Q: Which surface of the target does this binder cover?

A: It lies along a long helix of a prepilin-type N-terminal cleavage/methylation domain-containing protein from an unclassified Synechococcus, and reaches a neighbouring strand. Every structure and binding verdict here is computed, not measured.

Q: The target sequence is: MTLSEVLVSAVILAISTQTSLHSWSRITATSQRQTALQRALLQADQQLLAARRLLRRSPAAGCALSPEHLDQQLAPLLPQTPGLQRSWQQDPLAGGLWLRVAVEAGADQPPLQRRLLLTAAGLGLCSPAQA

The starting minibinder, 84 residues long, is: GFRFLYDLLGFLLYVQKGLRAIQRALDRLEEENNEDDDADNGEDQQYRYQKTQNAIQDFQKIVVKENGRYFRILFERLDDALDD

The predicted pose of the binder on its target:
Amino acid sequence: MTLSEVLVSAVILAISTQTSLHSWSRITATSQRQTALQRALLQADQQLLAARRLLRRSPAAGCALSPEHLDQQLAPLLPQTPGLQRSWQQDPLAGGLWLRVAVEAGADQPPLQRRLLLTAAGLGLCSPAQA
Amino acid sequence: GFRFLYDLLGFLLYVQKGLRAIQRALDRLEEENNEDDDADNGEDQQYRYQKTQNAIQDFQKIVVKENGRYFRILFERLDDALDD
């Protein structure tokens, strides 16, 4: 290779390396944000699945999935997670109750929202004469 | 001739295409997680996240290795050219 070919190639590689490092910086920031979101997702889903597990083992909840009292019954039995908010929403069209959980995912991100549909059939509950 | 420069430009295009693909994959993961908030789908969402992270690591290893190889070749050629 001639000296001029080496110099041109070195300049091209150096410019491309600098541009690539800028792109990697953006990818790293996005990847770190997604890691925080993934941790929040796991925390939220653990809460939702724990609630489903408790309801499957508690026939006292019965077929009357009432949101007003359900959170008070479940909250002391669920994992304590700082910054976690729970809410309940009835969905008569789906035939059940949505449990929604909001978990903080980072200082500058909106809370991560997760939900789980709870139905008496899905929980394996609902004898017609709850004993 | 131009074979080395042609190979170098091919590598740099490969790197740029790969970086764009990674950014699109990360953006798709974020959109899918925001649009699908059902906890019954959490296992699939976690699997896709891990698969994307593994692909990023594999690509990074290739790029670092090849970029270093091209710099080494250029330093050797520069040294030869300056001895003349």

The first round makes the binder replacements Gln45Phe and Ala81Tyr in helix 2. Gln45 hydrogen-bonds to target Arg114, and Ala81 touches target Leu3. What happens?

A: Predicted affinity is lower than for the starting design, which remains the baseline. Tyr81 keeps its partner, while Phe45 meets target Leu41 but cannot make the hydrogen bond, a possible cost.

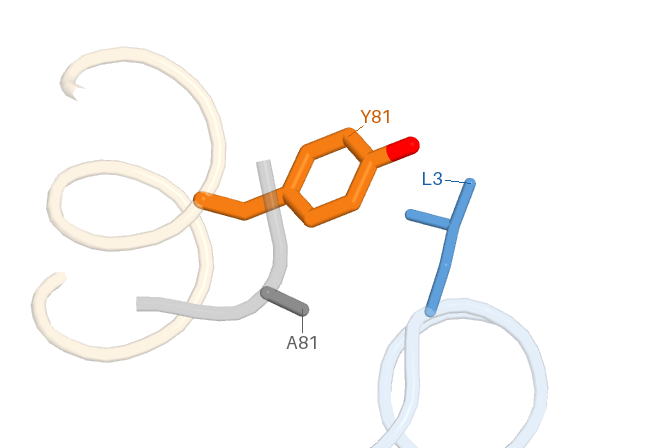
Ala81Tyr beside target Leu3, with the old side chain gray, the new one orange and target residues blue. Dashes in these pictures mark polar contacts in a single prediction; the discussion ignores those that don't recur across predictions.

Q: What about Leu19Tyr, Glu30Arg and Asp36Glu? In helix 1, Leu19 touches target Ser20, Trp24 and Ile27, and Glu30 pairs with target Arg33. In the loop, Asp36's backbone bonds to target Arg114.

A: They are predicted to impair binding severely. Tyr19 leaves target Trp24, Arg30 forfeits the salt bridge, and binder positions 36 and 37 release the strand. Any of these losses could matter.

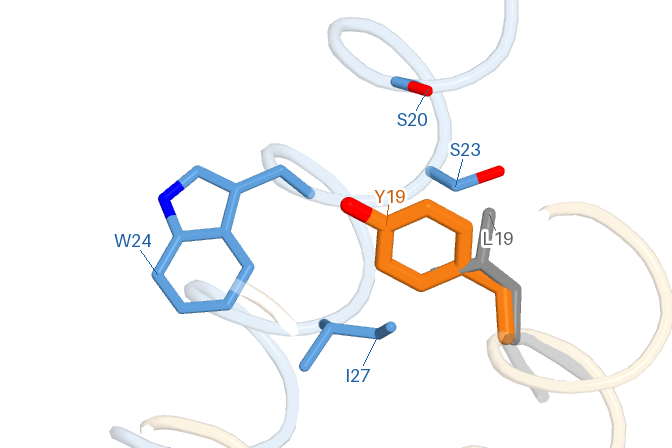
Leu19Tyr among target Ser20, Ser23, Trp24 and Ile27.

Q: And Gln60Phe with Ala81Leu, where the old helix 2 residues touch target Trp24 and Leu3, respectively?

A: Predicted affinity drops. Both keep their partners, but binder Phe59 loses target Trp24, so the added bulk may disturb nearby packing.

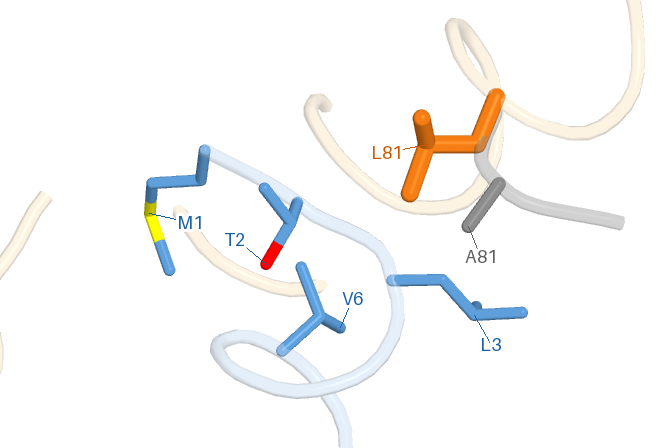
Ala81Leu near target Met1, Thr2, Leu3 and Val6.

Q: How do Tyr49Ala and Gln53Ile fare? In helix 2, Tyr49 lies against target Gln34, Thr35 and Gln38, hydrogen-bonding to Thr35, while Gln53 bonds to target Ser31.

A: Predicted affinity is much lower. Ala49 retains only target Gln38, and Ile53 grazes target Thr35. Neither side chain can hydrogen-bond, which probably suits this polar patch poorly.

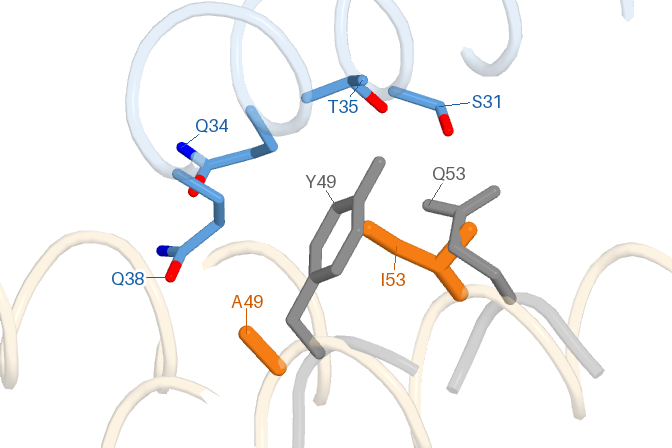
Tyr49Ala and Gln53Ile facing target Ser31, Gln34, Thr35 and Gln38.

Q: Next come Leu8Lys, Leu19Ile and Tyr70Asp. Leu8 touches target Ser9 and Leu13, Leu19 covers the target's Trp24 patch, and Tyr70 brushes target Leu13.

A: This round is predicted to impair binding. The binder shifts, with Lys8 bonding to target Ser20 and Ile19 meeting target Arg26 and Ile27. Placing charges near a target leucine may encourage the move.

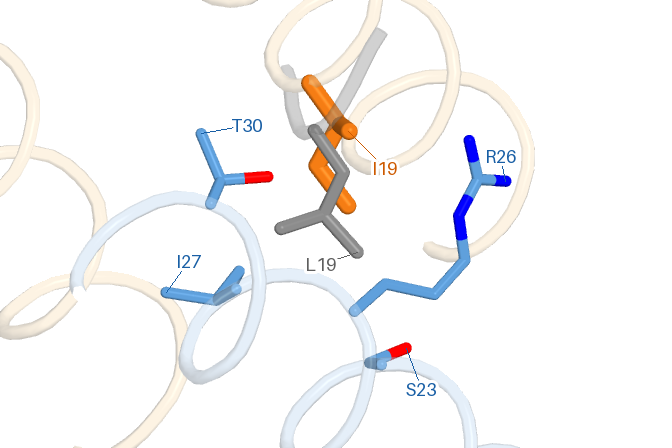
Leu19Ile near target Arg26 and Ile27, with the old binder laid onto the new pose.

Q: Binder Asp37 and Asp40 form salt bridges with target Arg115 and Arg52, respectively. What do Asp37Trp and Asp40Phe do?

A: They lower predicted affinity. Trp37 finds target Leu49 and Leu116, and Phe40 finds target Leu41, but this packing apparently cannot repay the lost bridges and loop backbone bonds.

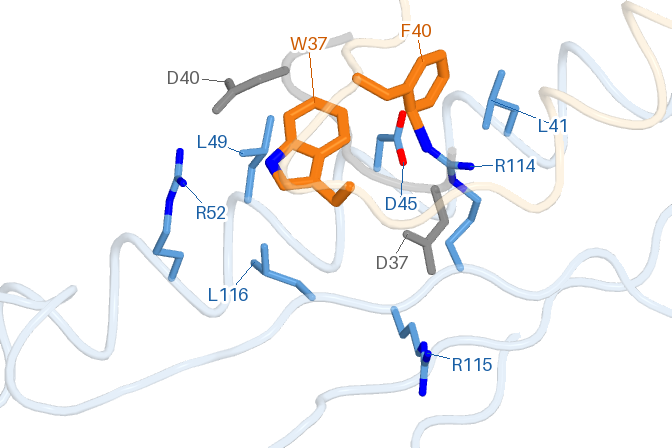
Asp37Trp and Asp40Phe near target Arg52, Arg115 and Leu116, with the old binder laid onto the new pose.

Q: What of Phe4Met and Asp38Thr? Phe4 touches target Met1 and Ser9, and Asp38's backbone bonds to target Arg114.

A: The pair is predicted to impair binding. Thr38 keeps its bond, but Met4 loses target Ser9, and binder Ala39 leaves target Leu48 and Leu116. Thinner packing may be responsible.

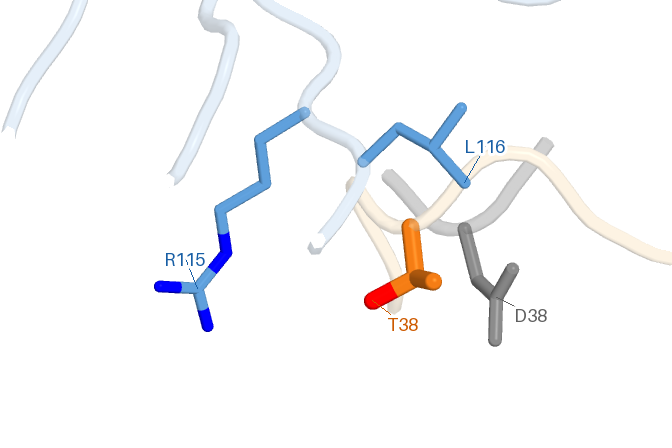
Asp38Thr beside target Arg115 and Leu116.

Q: And Gly42Ala with Gln45Asn? In helix 2, Gly42 skims target Leu41, Asp45 and Arg114, and Gln45 bonds to that arginine.

A: Predicted affinity falls sharply. Ala42 has no stable partner, Asn45 only grazes target Gln38, and binder Ala39 loses its backbone bond to target Arg115. Crowding at 42 or shorter reach at 45 could contribute.

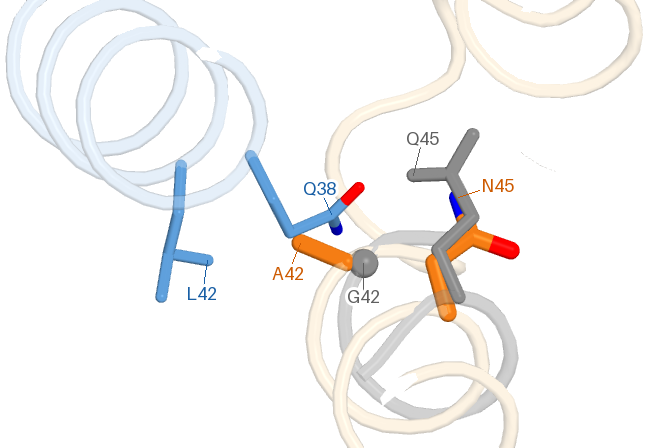
Gln45Asn and Gly42Ala near target Gln38 and Leu42, with the old binder laid onto the new pose.

Q: What about Asn34Arg in helix 1 and Asp84Gln at the binder's tail? Neither old residue has a lasting target contact.

A: They are predicted to improve binding, and both enter the baseline. Arg34 hydrogen-bonds to target Gln109 and the backbone of Pro110 and Pro111, while Gln84 stays free. Arginine's long reach is the likelier explanation, though it is not tested alone.

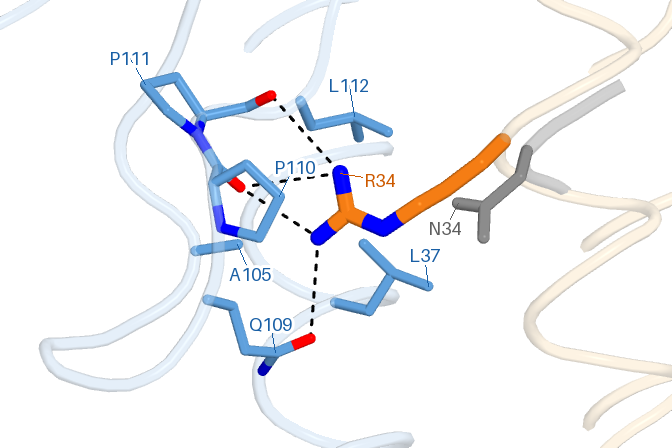
Asn34Arg beside target Gln109, Pro110 and Pro111.

Q: In helix 2, Ile56 touches target Trp24 and Asn67 bonds to target Thr17. What follows from Ile56Gln and Asn67Phe?

A: Predicted affinity is about level, so the baseline stands. Gln56 loosens from the tryptophan while Phe67 covers target Leu13, Thr17 and Ser20, perhaps offsetting the loss.

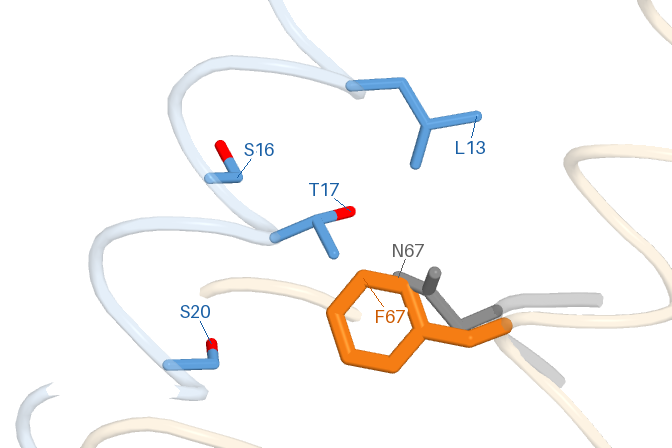
Asn67Phe among target Leu13, Ser16, Thr17 and Ser20.

Q: And Phe2His with Asp37Glu? Phe2 has no stable partner, while Asp37 now bridges target Arg100 and Arg115.

A: Predicted binding hardly changes, and neither is kept. His2 remains free. Glu37 trades the target Arg115 salt bridge for contact with target Gln113, plausibly an even exchange.

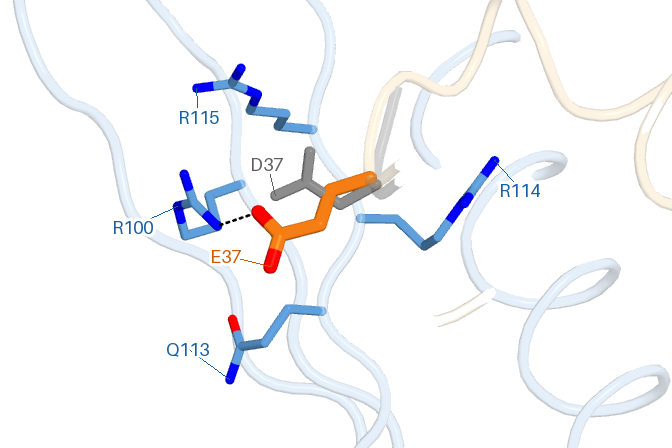
Asp37Glu beside target Arg100, Gln113, Arg114 and Arg115.

Q: How about Phe4Thr, Arg34Val and Tyr49Arg? The old residues touch the target's Met1, Pro110 loop and Thr35 patch, respectively.

A: Predicted affinity is far lower. Thr4 keeps its partner, Val34 loses the loop, and Arg49 retains only target Gln38. Lost hydrogen bonds and ring packing probably add up.

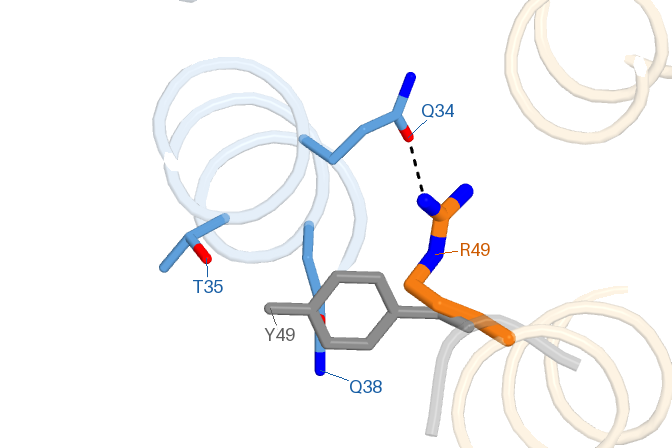
Tyr49Arg facing target Gln34, Thr35 and Gln38.

Q: What do Leu26Gly and Leu74Lys do? Leu26 in helix 1 touches target Thr30, and Leu74 in helix 2 covers target Val6, Ser9, Ala10 and Leu13.

A: They are predicted to impair binding. The binder shifts, Gly26 makes little contact, and Lys74 keeps target Leu13 while bonding to target Ser16. Glycine may loosen the helix, and lysine may suit the largely nonpolar patch poorly.

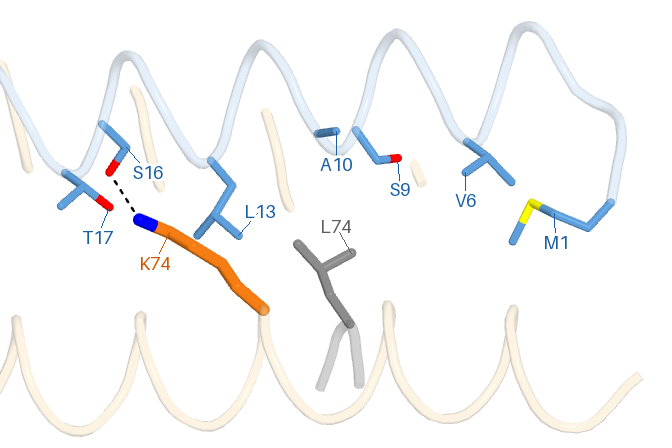
Leu74Lys near target Val6, Ala10, Leu13 and Ser16.

Q: And Arg34Met, Phe71Gln and Leu74Gln? Arg34 holds the target loop, while Phe71 and Leu74 share target Leu13.

A: Predicted affinity declines. Met34 loses the loop and Gln71 only skims the leucine, which seemingly outweighs Gln74's new hydrogen bonds to target Ser9 and the Val6 backbone.

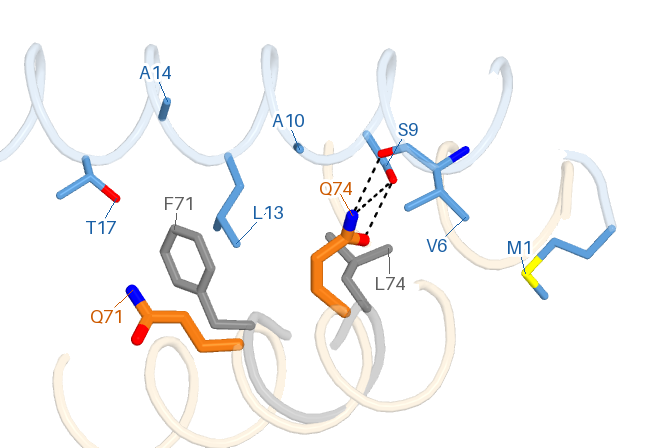
Leu74Gln and Phe71Gln near target Val6, Ser9, Leu13 and Thr17.

Q: Suppose Asp37Glu comes with Gln60Glu? Asp37 pairs with the target strand arginines, and Gln60 rests on target Trp24.

A: Predicted affinity is essentially unchanged, and the baseline stays. Glu60 still meets the tryptophan, and Glu37 keeps the target Arg100 bridge and Arg115 backbone bond, which may explain the tolerance.

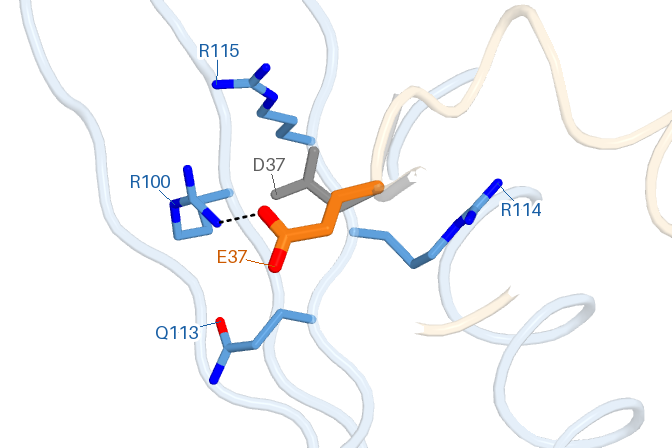
Asp37Glu with target Arg100, Gln113, Arg114 and Arg115.

Q: What about Leu26Tyr, Glu30His and Asp37Glu? Leu26 touches target Thr30, Glu30 bridges target Arg33, and Asp37 bridges target Arg100 and Arg115.

A: Predicted affinity is higher, and all three join the baseline. Tyr26 spans target Thr30, Ser31 and Gln34, hydrogen-bonding to the serine. Binder His30 and Asn33 meet target Leu37. Since Glu37 behaves as in its neutral rounds, the helix 1 replacements probably supply the gain, in unknown shares.

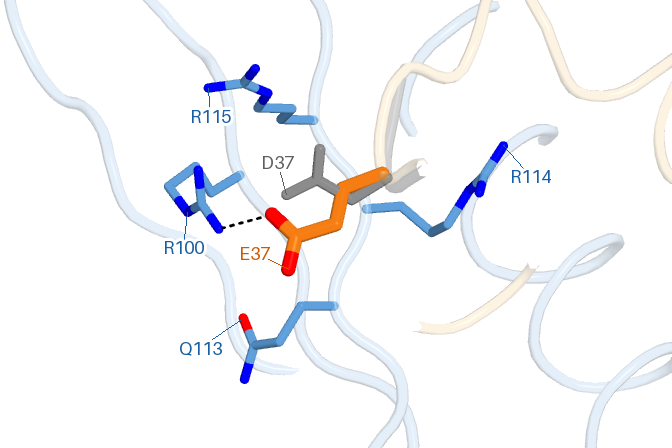
Asp37Glu near target Arg100, Gln113, Arg114 and Arg115.

Q: And Gln45Asn with Asn67Phe? Gln45 touches target Leu41 and bonds to target Arg114, while Asn67 now just grazes target Leu13 and Thr17.

A: Together they are predicted to impair binding. Phe67 gains packing, and Asn45 bonds to target Gln38 instead of the arginine. Phe67 appears earlier in a neutral pair, so suspicion falls on the shorter Asn45.

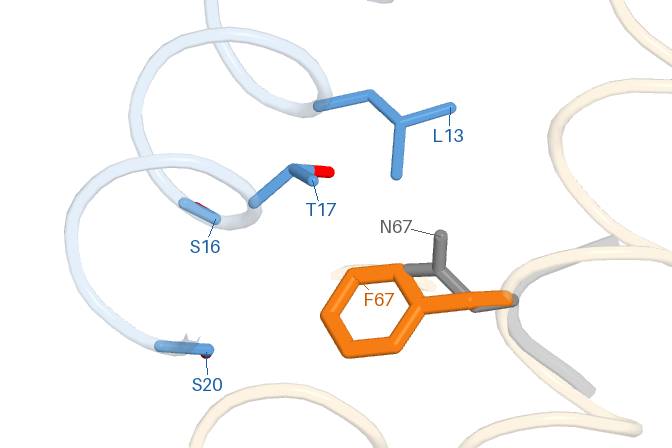
Asn67Phe beside target Leu13, Ser16, Thr17 and Ser20.

Q: How do Ile22Leu and Ala39Gly fare? Ile22 in helix 1 touches target Trp24 and Ile27. Ala39, starting helix 2, nestles against target Asp45, Leu48 and Leu116 and bonds to the target Arg115 backbone.

A: Predicted affinity is much lower. Leu22 only brushes target Ile27, Gly39 nearly disengages, and binder Asp40 and Gln45 lose their target arginines. Glycine's flexibility and missing methyl may unsettle this junction, though leucine's different branching could also matter.

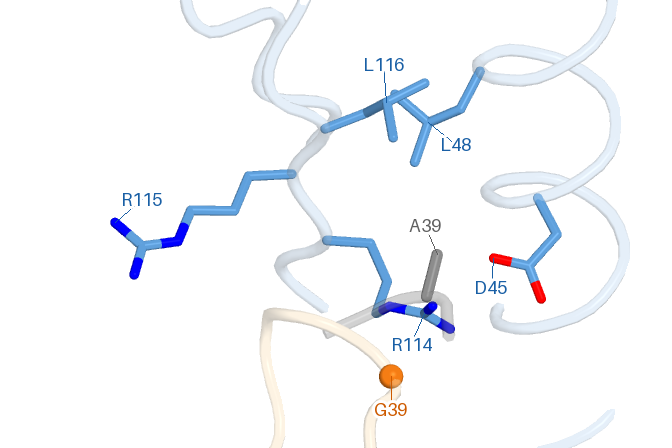
Ala39Gly among target Asp45, Leu48, Arg114, Arg115 and Leu116.

Q: Which design comes out best overall?

A: The one carrying Leu26Tyr, Glu30His, Asn34Arg, Asp37Glu and Asp84Gln, with predicted affinity far above the start. Its sequence is: GFRFLYDLLGFLLYVQKGLRAIQRAYDRLHEENREDEDADNGEDQQYRYQKTQNAIQDFQKIVVKENGRYFRILFERLDDALDQ

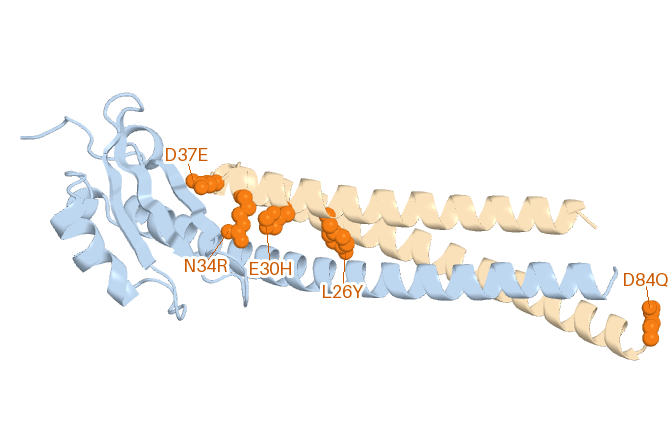
The whole final complex, with the target pale blue, the binder pale orange and side chains that differ from the start as orange spheres.

Q: What does this target want from a binder?

A: The predictions favor nonpolar side chains along the early target helix: binder Leu8, Phe71 and Leu74 around target Leu13, and binder Leu19 and Ile22 around target Trp24 and Ile27. The polar middle suits binder tyrosines at 26 and 49, which both pack and hydrogen-bond, with His30 alongside. Near the target's loop and strands, they favor binder Arg34, acids at 37 and 40, a snug Ala39 and the reach of Gln45.

Because the replacements come in groups, each preference is an inference. The predictions argue against aromatics in place of those acids, charges at 8 or 74, glycine at 26 or 39, and giving up Arg34, Gln45 or Tyr49.